Mutating a minibinder against an HK97 gp10 family phage protein

Target, HK97 gp10 family phage protein: MKKKIQYKSKYAAVSVSLDSDSIGGLGSMKEARKALVSEMAKEWAKSAKEVTSADNHIDTAAYINSLGFITHYLGPSGSAVGPIIHEWEEAENRTTLKTGSGVPYAIYLEGRYNIYARGLENGMDRMISSGMAAMKKVLRT

Starting minibinder: SAEERLELLAQMGQMMIPAFQGLFALLWKKSRSGKKKKVDHDRKMFAKAAKRVQEETEKMMKEELEKEE

The two are predicted to dock like this:
Amino acid sequence: MKKKIQYKSKYAAVSVSLDSDSIGGLGSMKEARKALVSEMAKEWAKSAKEVTSADNHIDTAAYINSLGFITHYLGPSGSAVGPIIHEWEEAENRTTLKTGSGVPYAIYLEGRYNIYARGLENGMDRMISSGMAAMKKVLRT
Amino acid sequence: SAEERLELLAQMGQMMIPAFQGLFALLWKKSRSGKKKKVDHDRKMFAKAAKRVQEETEKMMKEELEKEE
């Protein structure tokens, strides 16, 4: 009997991590880290959706509508939302958000079209400016 | 205090730079031109990100100082 080839499903995901060990762990710093990470990830996801749309990879819309947060793009065959990766890890001195689309073919799309990578490159300025603005807003409280 | 807020803004900039290093290293896995072209691209993008973070940090610190007047 042949040994069955087992695949571990690999979804394409990015992890946005902030570490504050060199700064110290203030309570308001935890909230500020979360706001910064959340906003960076949101701006990345917007940019990745823009890349997806510009390349016209919205056939079923399941992929684009699941990139980080729900949207309602309409594809040629209707509209769907695939699984969403949105996993937080909060520690005293580190905040991490793992995000992306959970559709099983997302890793293939990344390998062929570099959507996540292009989203990062195109969205970098907005990730920085919006992320810092969100964090600054929290620190005022 | 304004002094504490300025220190936190500076620390925000220092936190974001390593985050971009990790992001670029993870996302540019595929390279048809081999490792060297990927390394050069990652280095250019990381340098750009670090510069933009520093510029935004300085802008926000300057704005915070202007509130004192």

All structures and binding effects here were predicted from modelled interfaces, and none was measured.

1. Applied to the starting design, Leu8Asp + Met45Phe + Glu63Gln was predicted to disfavor binding. Phe45 reached target Leu120 and Met124 as well as Glu121, but Asp8 gave up leucine's packing against target Leu139. Putting a charge at that nonpolar contact may have outweighed the gain.

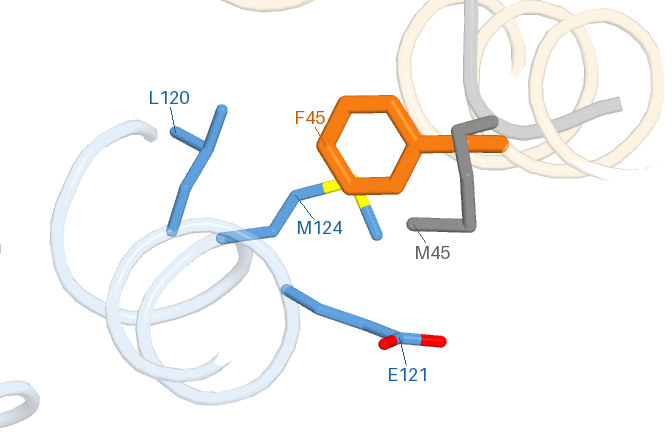
Met45Phe beside target Leu120, Glu121 and Met124, with the old side chain gray, the new one orange and target residues blue. Dashes in these pictures mark polar contacts in a single prediction; the text follows the consensus of the predictions, so the two can differ.

2. Mutant Gln11Met had roughly unchanged predicted binding and was not kept. Glutamine had rested against target Ile23, whereas methionine lay against target Met29, apparently an even trade of one nonpolar partner for another.

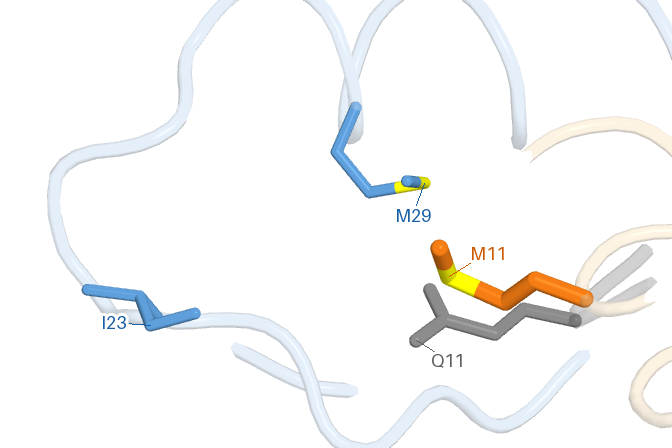
Gln11Met with target Ile23 and Met29.

3. With Leu8Met + Met16Ile + Phe24Glu, the binder was predicted to be far looser than the starting design. No reliable bound structure emerged. Binder Met16 had packed among target Leu36, Met40, Ile128 and Met132, and Phe24 against target Leu120 and Met124. Shorter, branched isoleucine or charged glutamate could each suit such greasy surroundings poorly.

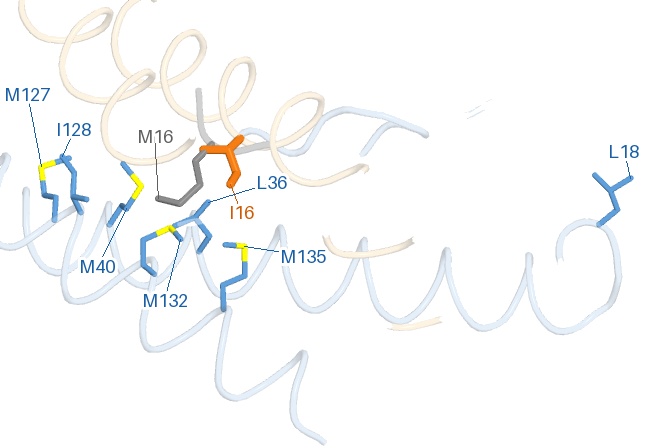
Met16Ile among target Leu36, Met40, Ile128 and Met132.

4. Leu26Ser was expected to strengthen the complex, and this mutant became the best design so far. Neither leucine nor serine made a lasting contact with the target, so the contacts did not explain the gain.

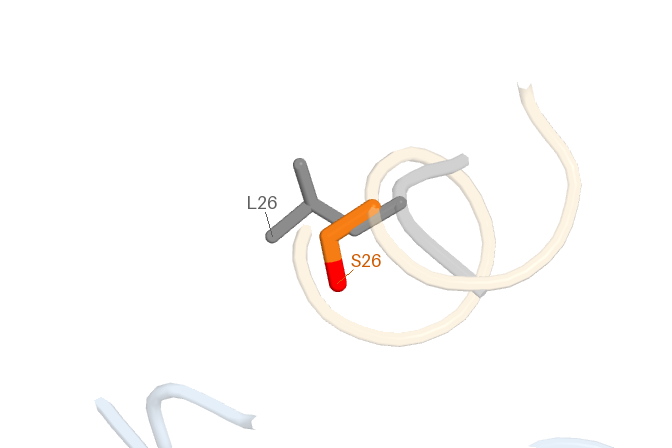
Leu26Ser, with no target residue near enough to be drawn.

5. Applied to the best design so far, Ala19Val + Phe24Glu + Met45Val strongly disfavored predicted binding. Val19 packed against target Leu18 and Met40, which alanine had only grazed. However, Glu24 lost phenylalanine's contact with target Leu120, and the short Val45 hardly reached target Glu121. These losses probably outweighed the added packing.

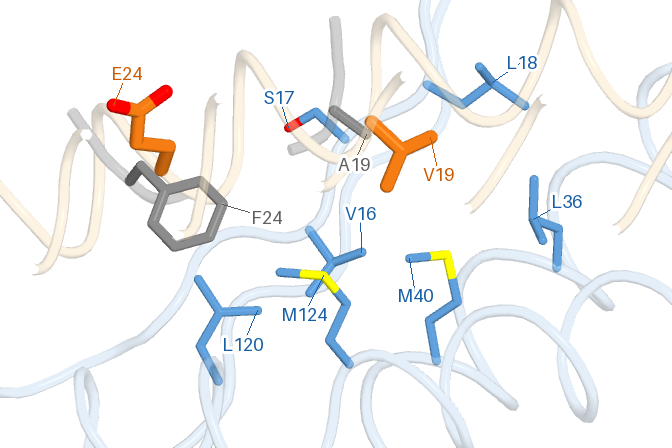
Ala19Val and Phe24Glu near target Leu18, Met40, Leu120 and Met124.

6. Mutant Ala19Ser + Phe20Gln + Leu23Met + Glu64Lys had greatly diminished predicted binding. Its position on the target was uncertain. Binder Phe20 had sat among target Met40, Leu120, Met124, Met127 and Ile128, making polar glutamine the leading suspect: burying an amide without hydrogen-bonding partners is costly.

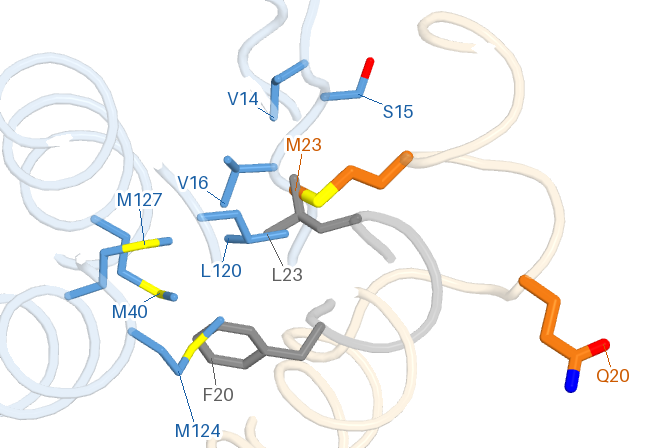
Leu23Met and Phe20Gln near target Val16, Met40, Leu120 and Met124.

7. Gln11Met + Lys30Met + Glu56Phe gave a binder predicted to be tighter than the best design so far, and all three were carried forward. Where lysine had found no steady partner, Met30 packed against target Ala12, Ala13, Ile107 and Tyr116. Phe56 kept glutamate's neighbors, target Ile128, Ser129 and Met132, but offered this mostly nonpolar patch a ring in place of a charge. Binder Ser26 also gained a hydrogen bond to the backbone of target Ser15. Since Gln11Met had been neutral alone, the other two mutations were the likelier contributors.

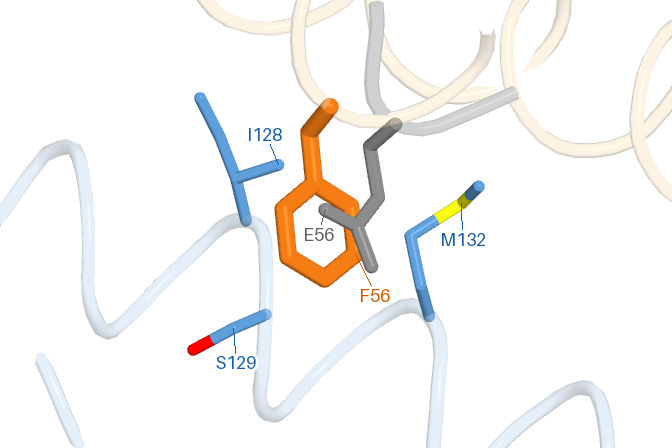
Glu56Phe against target Ile128, Ser129 and Met132.

8. Gly13Leu was expected to weaken the complex and was dropped. Leucine packed against target Met132, which glycine had only brushed, so the contacts gave no clear reason for the loss. The added bulk may have crowded a spot already served by binder Phe56.

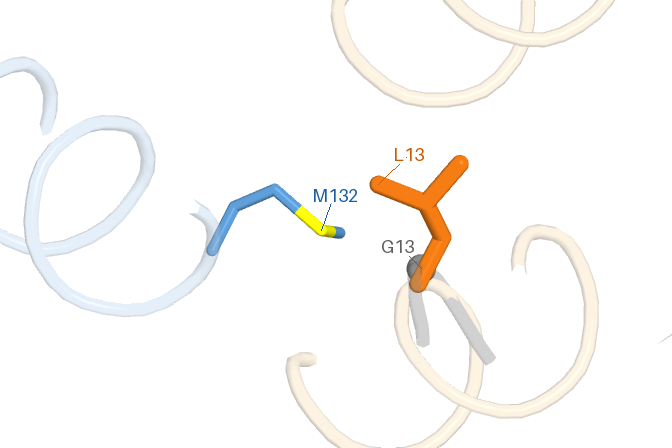
Gly13Leu beside target Met132.

9. Applied to the best design so far, Met15Pro + Leu23Gln + Phe24Trp + Leu27Phe was predicted to disfavor binding heavily. The complex could not be modelled with confidence. Proline tends to break helices, and here it fell within the binder's first helix. Gln23 also brought a polar group to where leucine had met target Val14, Val16 and Leu120. Either could have contributed.

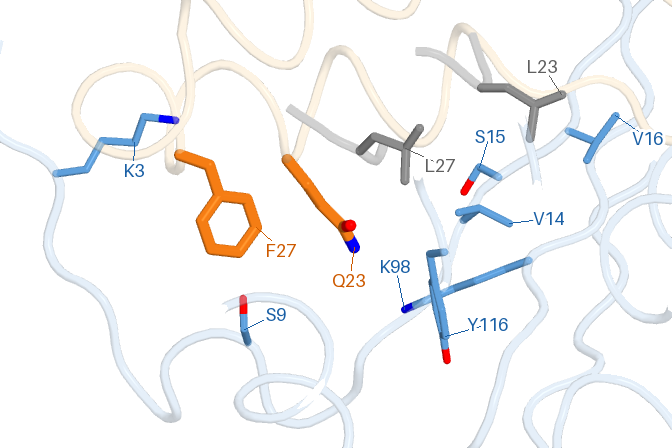
Leu23Gln and Leu27Phe, laid onto the earlier design's pose, near target Val14, Val16 and Tyr116.

10. Mutant Phe24Arg + Arg32Lys + Lys48Arg showed a large fall in predicted binding. Arg48 added a salt bridge to target Glu121, and binder position 32 stayed out of contact. Arg24, like Glu24 earlier, lost the packing against target Leu120. This suggested that neither charge could stand in for the aromatic ring.

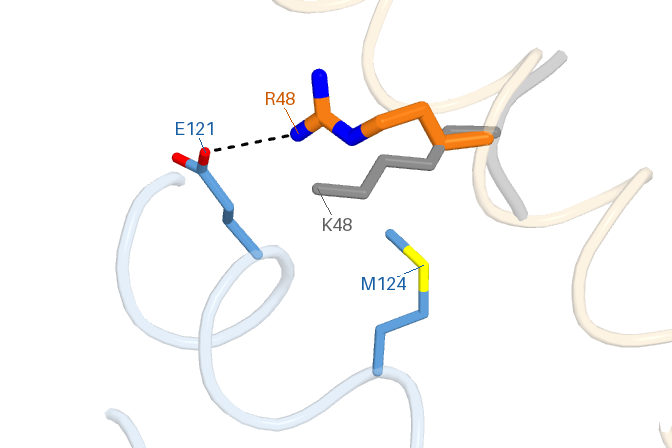
Lys48Arg with target Glu121 and Met124.

11. With Leu8Met + Met11Tyr + Ala49Arg, the binder was likely far looser than the best design so far, by prediction. No trustworthy binding geometry was found. Binder Ala49 had lain against target Met124, and a spot close enough for alanine to touch may have had no room for arginine. The changes facing target Leu139 and Ile23 could also have mattered.

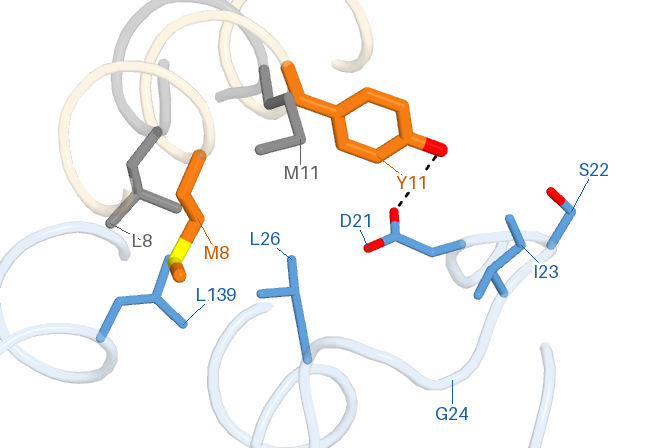
Leu8Met and Met11Tyr near target Ile23 and Leu139.

12. Met60Glu was expected to strengthen the complex and was carried forward. Methionine had packed against target Met132 and Lys136. Glutamate kept the Met132 contact and formed a salt bridge with Lys136, while binder Lys67 no longer sat close to that like charge. Better charge matching was the likely benefit, although contacts shifted elsewhere too.

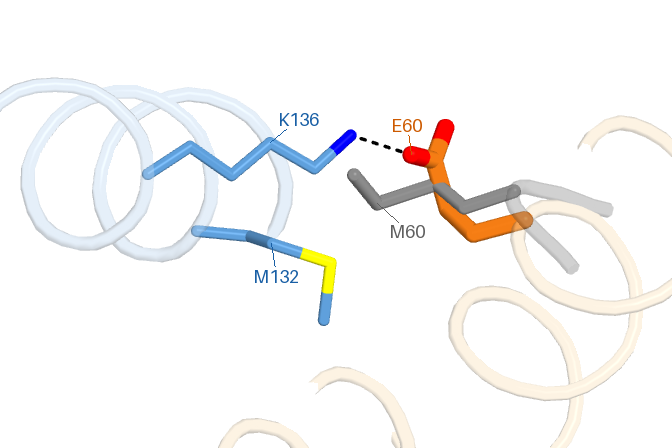
Met60Glu with target Met132 and Lys136.

13. Applied to the best design so far, Leu8Met + Met16Asn + Leu23Val + Phe24Ile sharply disfavored predicted binding. The binder could not be placed reliably. Asn16 was short and polar where methionine had reached target Leu36, Ile128, Gly131 and Met132. Val23 and Ile24 shrank side chains that had covered target Leu120, so the nonpolar core may have been left underfilled.

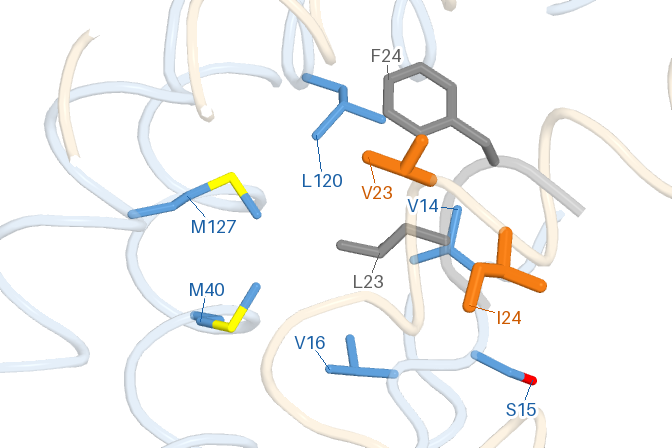
Leu23Val and Phe24Ile, laid onto the earlier design's pose, near target Val14, Val16 and Leu120.

14. Mutant Ser26Thr + Met45Lys + Glu60Val had much weaker predicted binding. Its bound arrangement remained doubtful. Valine could not keep Glu60's salt bridge with target Lys136, and threonine added a branch where Ser26 had fitted against target Val14 and the Ser15 backbone. The share of each mutation was unresolved.

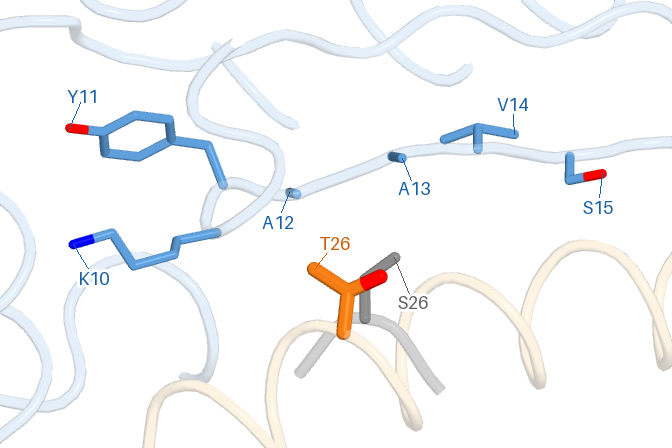
Ser26Thr near target Val14 and Ser15.

15. Met12Trp + Val53Phe + Phe56Trp left the binder predicted to be much looser than the best design so far. No convincing complex was obtained. Binder Met12 had nestled among target Met132, Met135, Lys136 and Leu139, while Val53 and Phe56 shared target Ile128. Enlarging all three probably overfilled a surface that was already well packed.

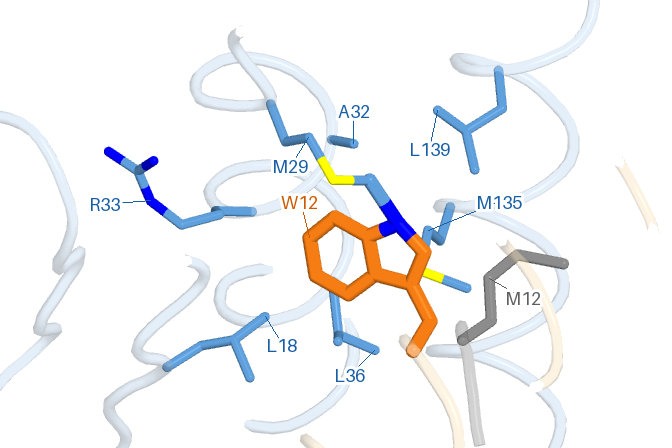
Met12Trp near target Leu36, Met135 and Leu139.

16. Leu27Phe + Met45Arg + Thr57Leu was expected to weaken the complex greatly. Phe27 kept leucine's partners, target Val14, Tyr116, Ala117 and Leu120, and Arg45 formed a salt bridge with target Glu121. Leu57 still only skimmed target Met132. These contacts did not account for so large a drop, though the rigid ring may have fitted less comfortably than leucine.

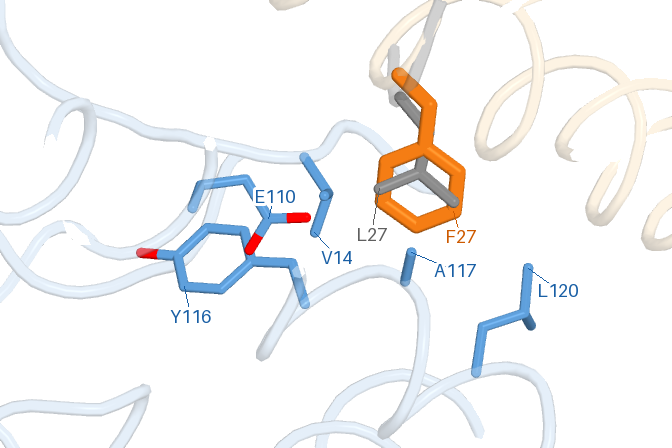
Leu27Phe among target Val14, Tyr116, Ala117 and Leu120.

17. Applied to the best design so far, Met16Gln was predicted to disfavor binding strongly. This mutation alone left the model without a dependable pose. Glutamine is close to methionine in size, so its polarity probably clashed with the pocket of target Leu36, Ile128, Gly131 and Met132. The earlier Asn16 mutant agreed, and the Ile16 mutant hinted that shape mattered too.

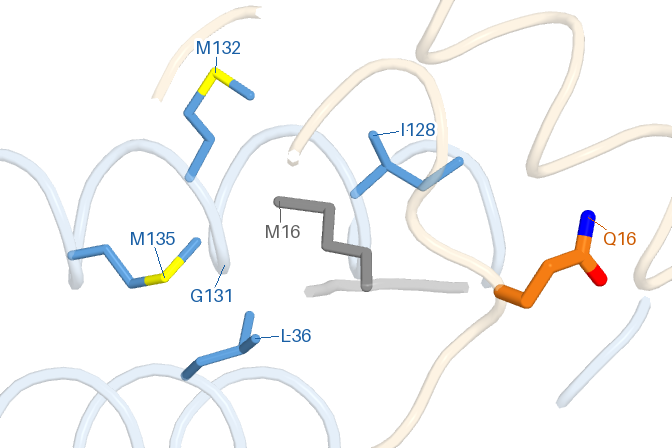
Met16Gln, laid onto the earlier design's pose, among target Leu36, Ile128, Gly131 and Met132.

18. Mutant Ser33His roughly preserved predicted binding and was not retained. Neither residue at this binder loop position touched the target steadily, which probably explained the tolerance.

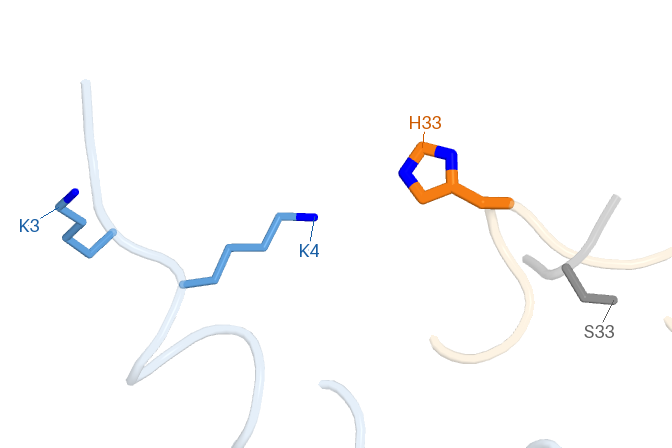
Ser33His with target Lys3 and Lys4.

19. Ala19Val + Gly22Ser + His41Tyr + Arg52Lys gave a binder predicted to be tighter than the best design so far, and all four were kept. Ser22 hydrogen-bonded to the backbone of target Ser15 and Ser17, using a hydroxyl that glycine lacked. Tyr41 hydrogen-bonded to target Glu121, which histidine had scarcely reached. Lys52 kept the salt bridge with target Asp125 and added packing on target Met124, while Val19 stayed against target Met40. The new hydrogen bonds plausibly helped, but no mutation was tested alone. Valine's presence here also suggested that it had not caused the drop in mutant 5.

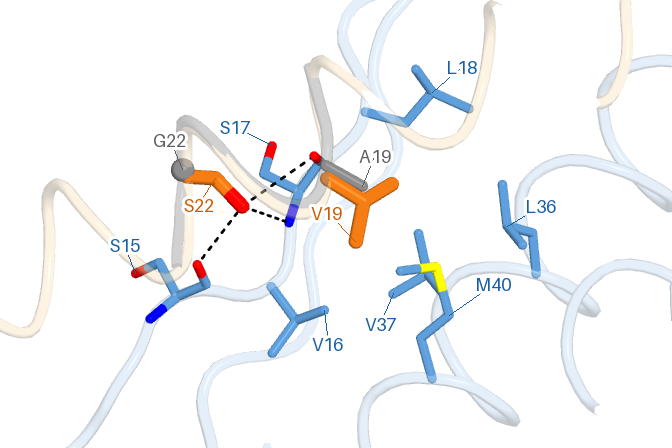
Ala19Val and Gly22Ser near target Ser15, Ser17 and Met40.

Mutant 19 was the best design overall, with a confidently modelled interface and far better predicted binding than the start. It carried Gln11Met + Ala19Val + Gly22Ser + Leu26Ser + Lys30Met + His41Tyr + Arg52Lys + Glu56Phe + Met60Glu.

Final minibinder: SAEERLELLAMMGQMMIPVFQSLFASLWKMSRSGKKKKVDYDRKMFAKAAKKVQEFTEKEMKEELEKEE

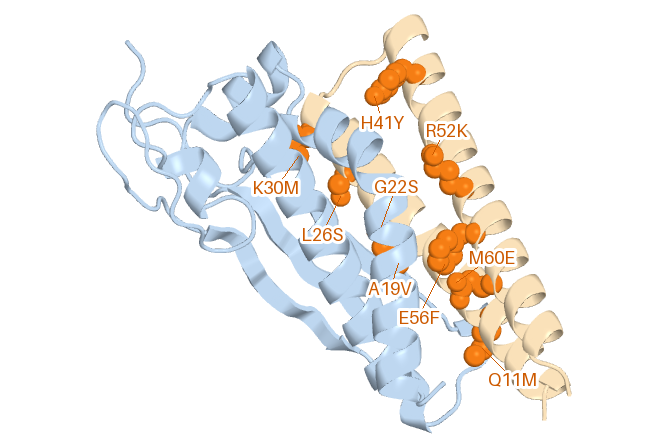
The final complex, with the target pale blue, the binder pale orange and side chains that differ from the start as orange spheres.

The predictions favored a closely fitted nonpolar core along the binder's first helix. Met12, Met15, Met16, Phe20, Leu23 and Leu27 covered a surface running from target Leu139 and Met132, past Met40 and Leu120, to Val14 and Tyr116. Methionine at binder position 16 had the most direct support. Hydrophobic additions appeared useful at the margins, with Met30 against target Ile107 and Tyr116, and Phe56 against target Ile128 and Met132.

Around that core, the predictions favored polar groups with specific partners. Small serines at binder positions 22 and 26 bonded to the backbone of the target's strand, Tyr41 to target Glu121, Lys52 to target Asp125, and Glu60 to target Lys136.

The predictions argued against polar residues in the core, proline in the first helix, and extra bulk at binder position 13 and possibly 12, 27, 49 and 53. Every mutant that replaced binder Phe24 fared far worse, although that residue was never changed alone and made no steady contact in the final model. New salt bridges to target Glu121 did not rescue the mutants that carried them, so the modelled advice is to preserve the core's fit first and then add polar contacts at its edge.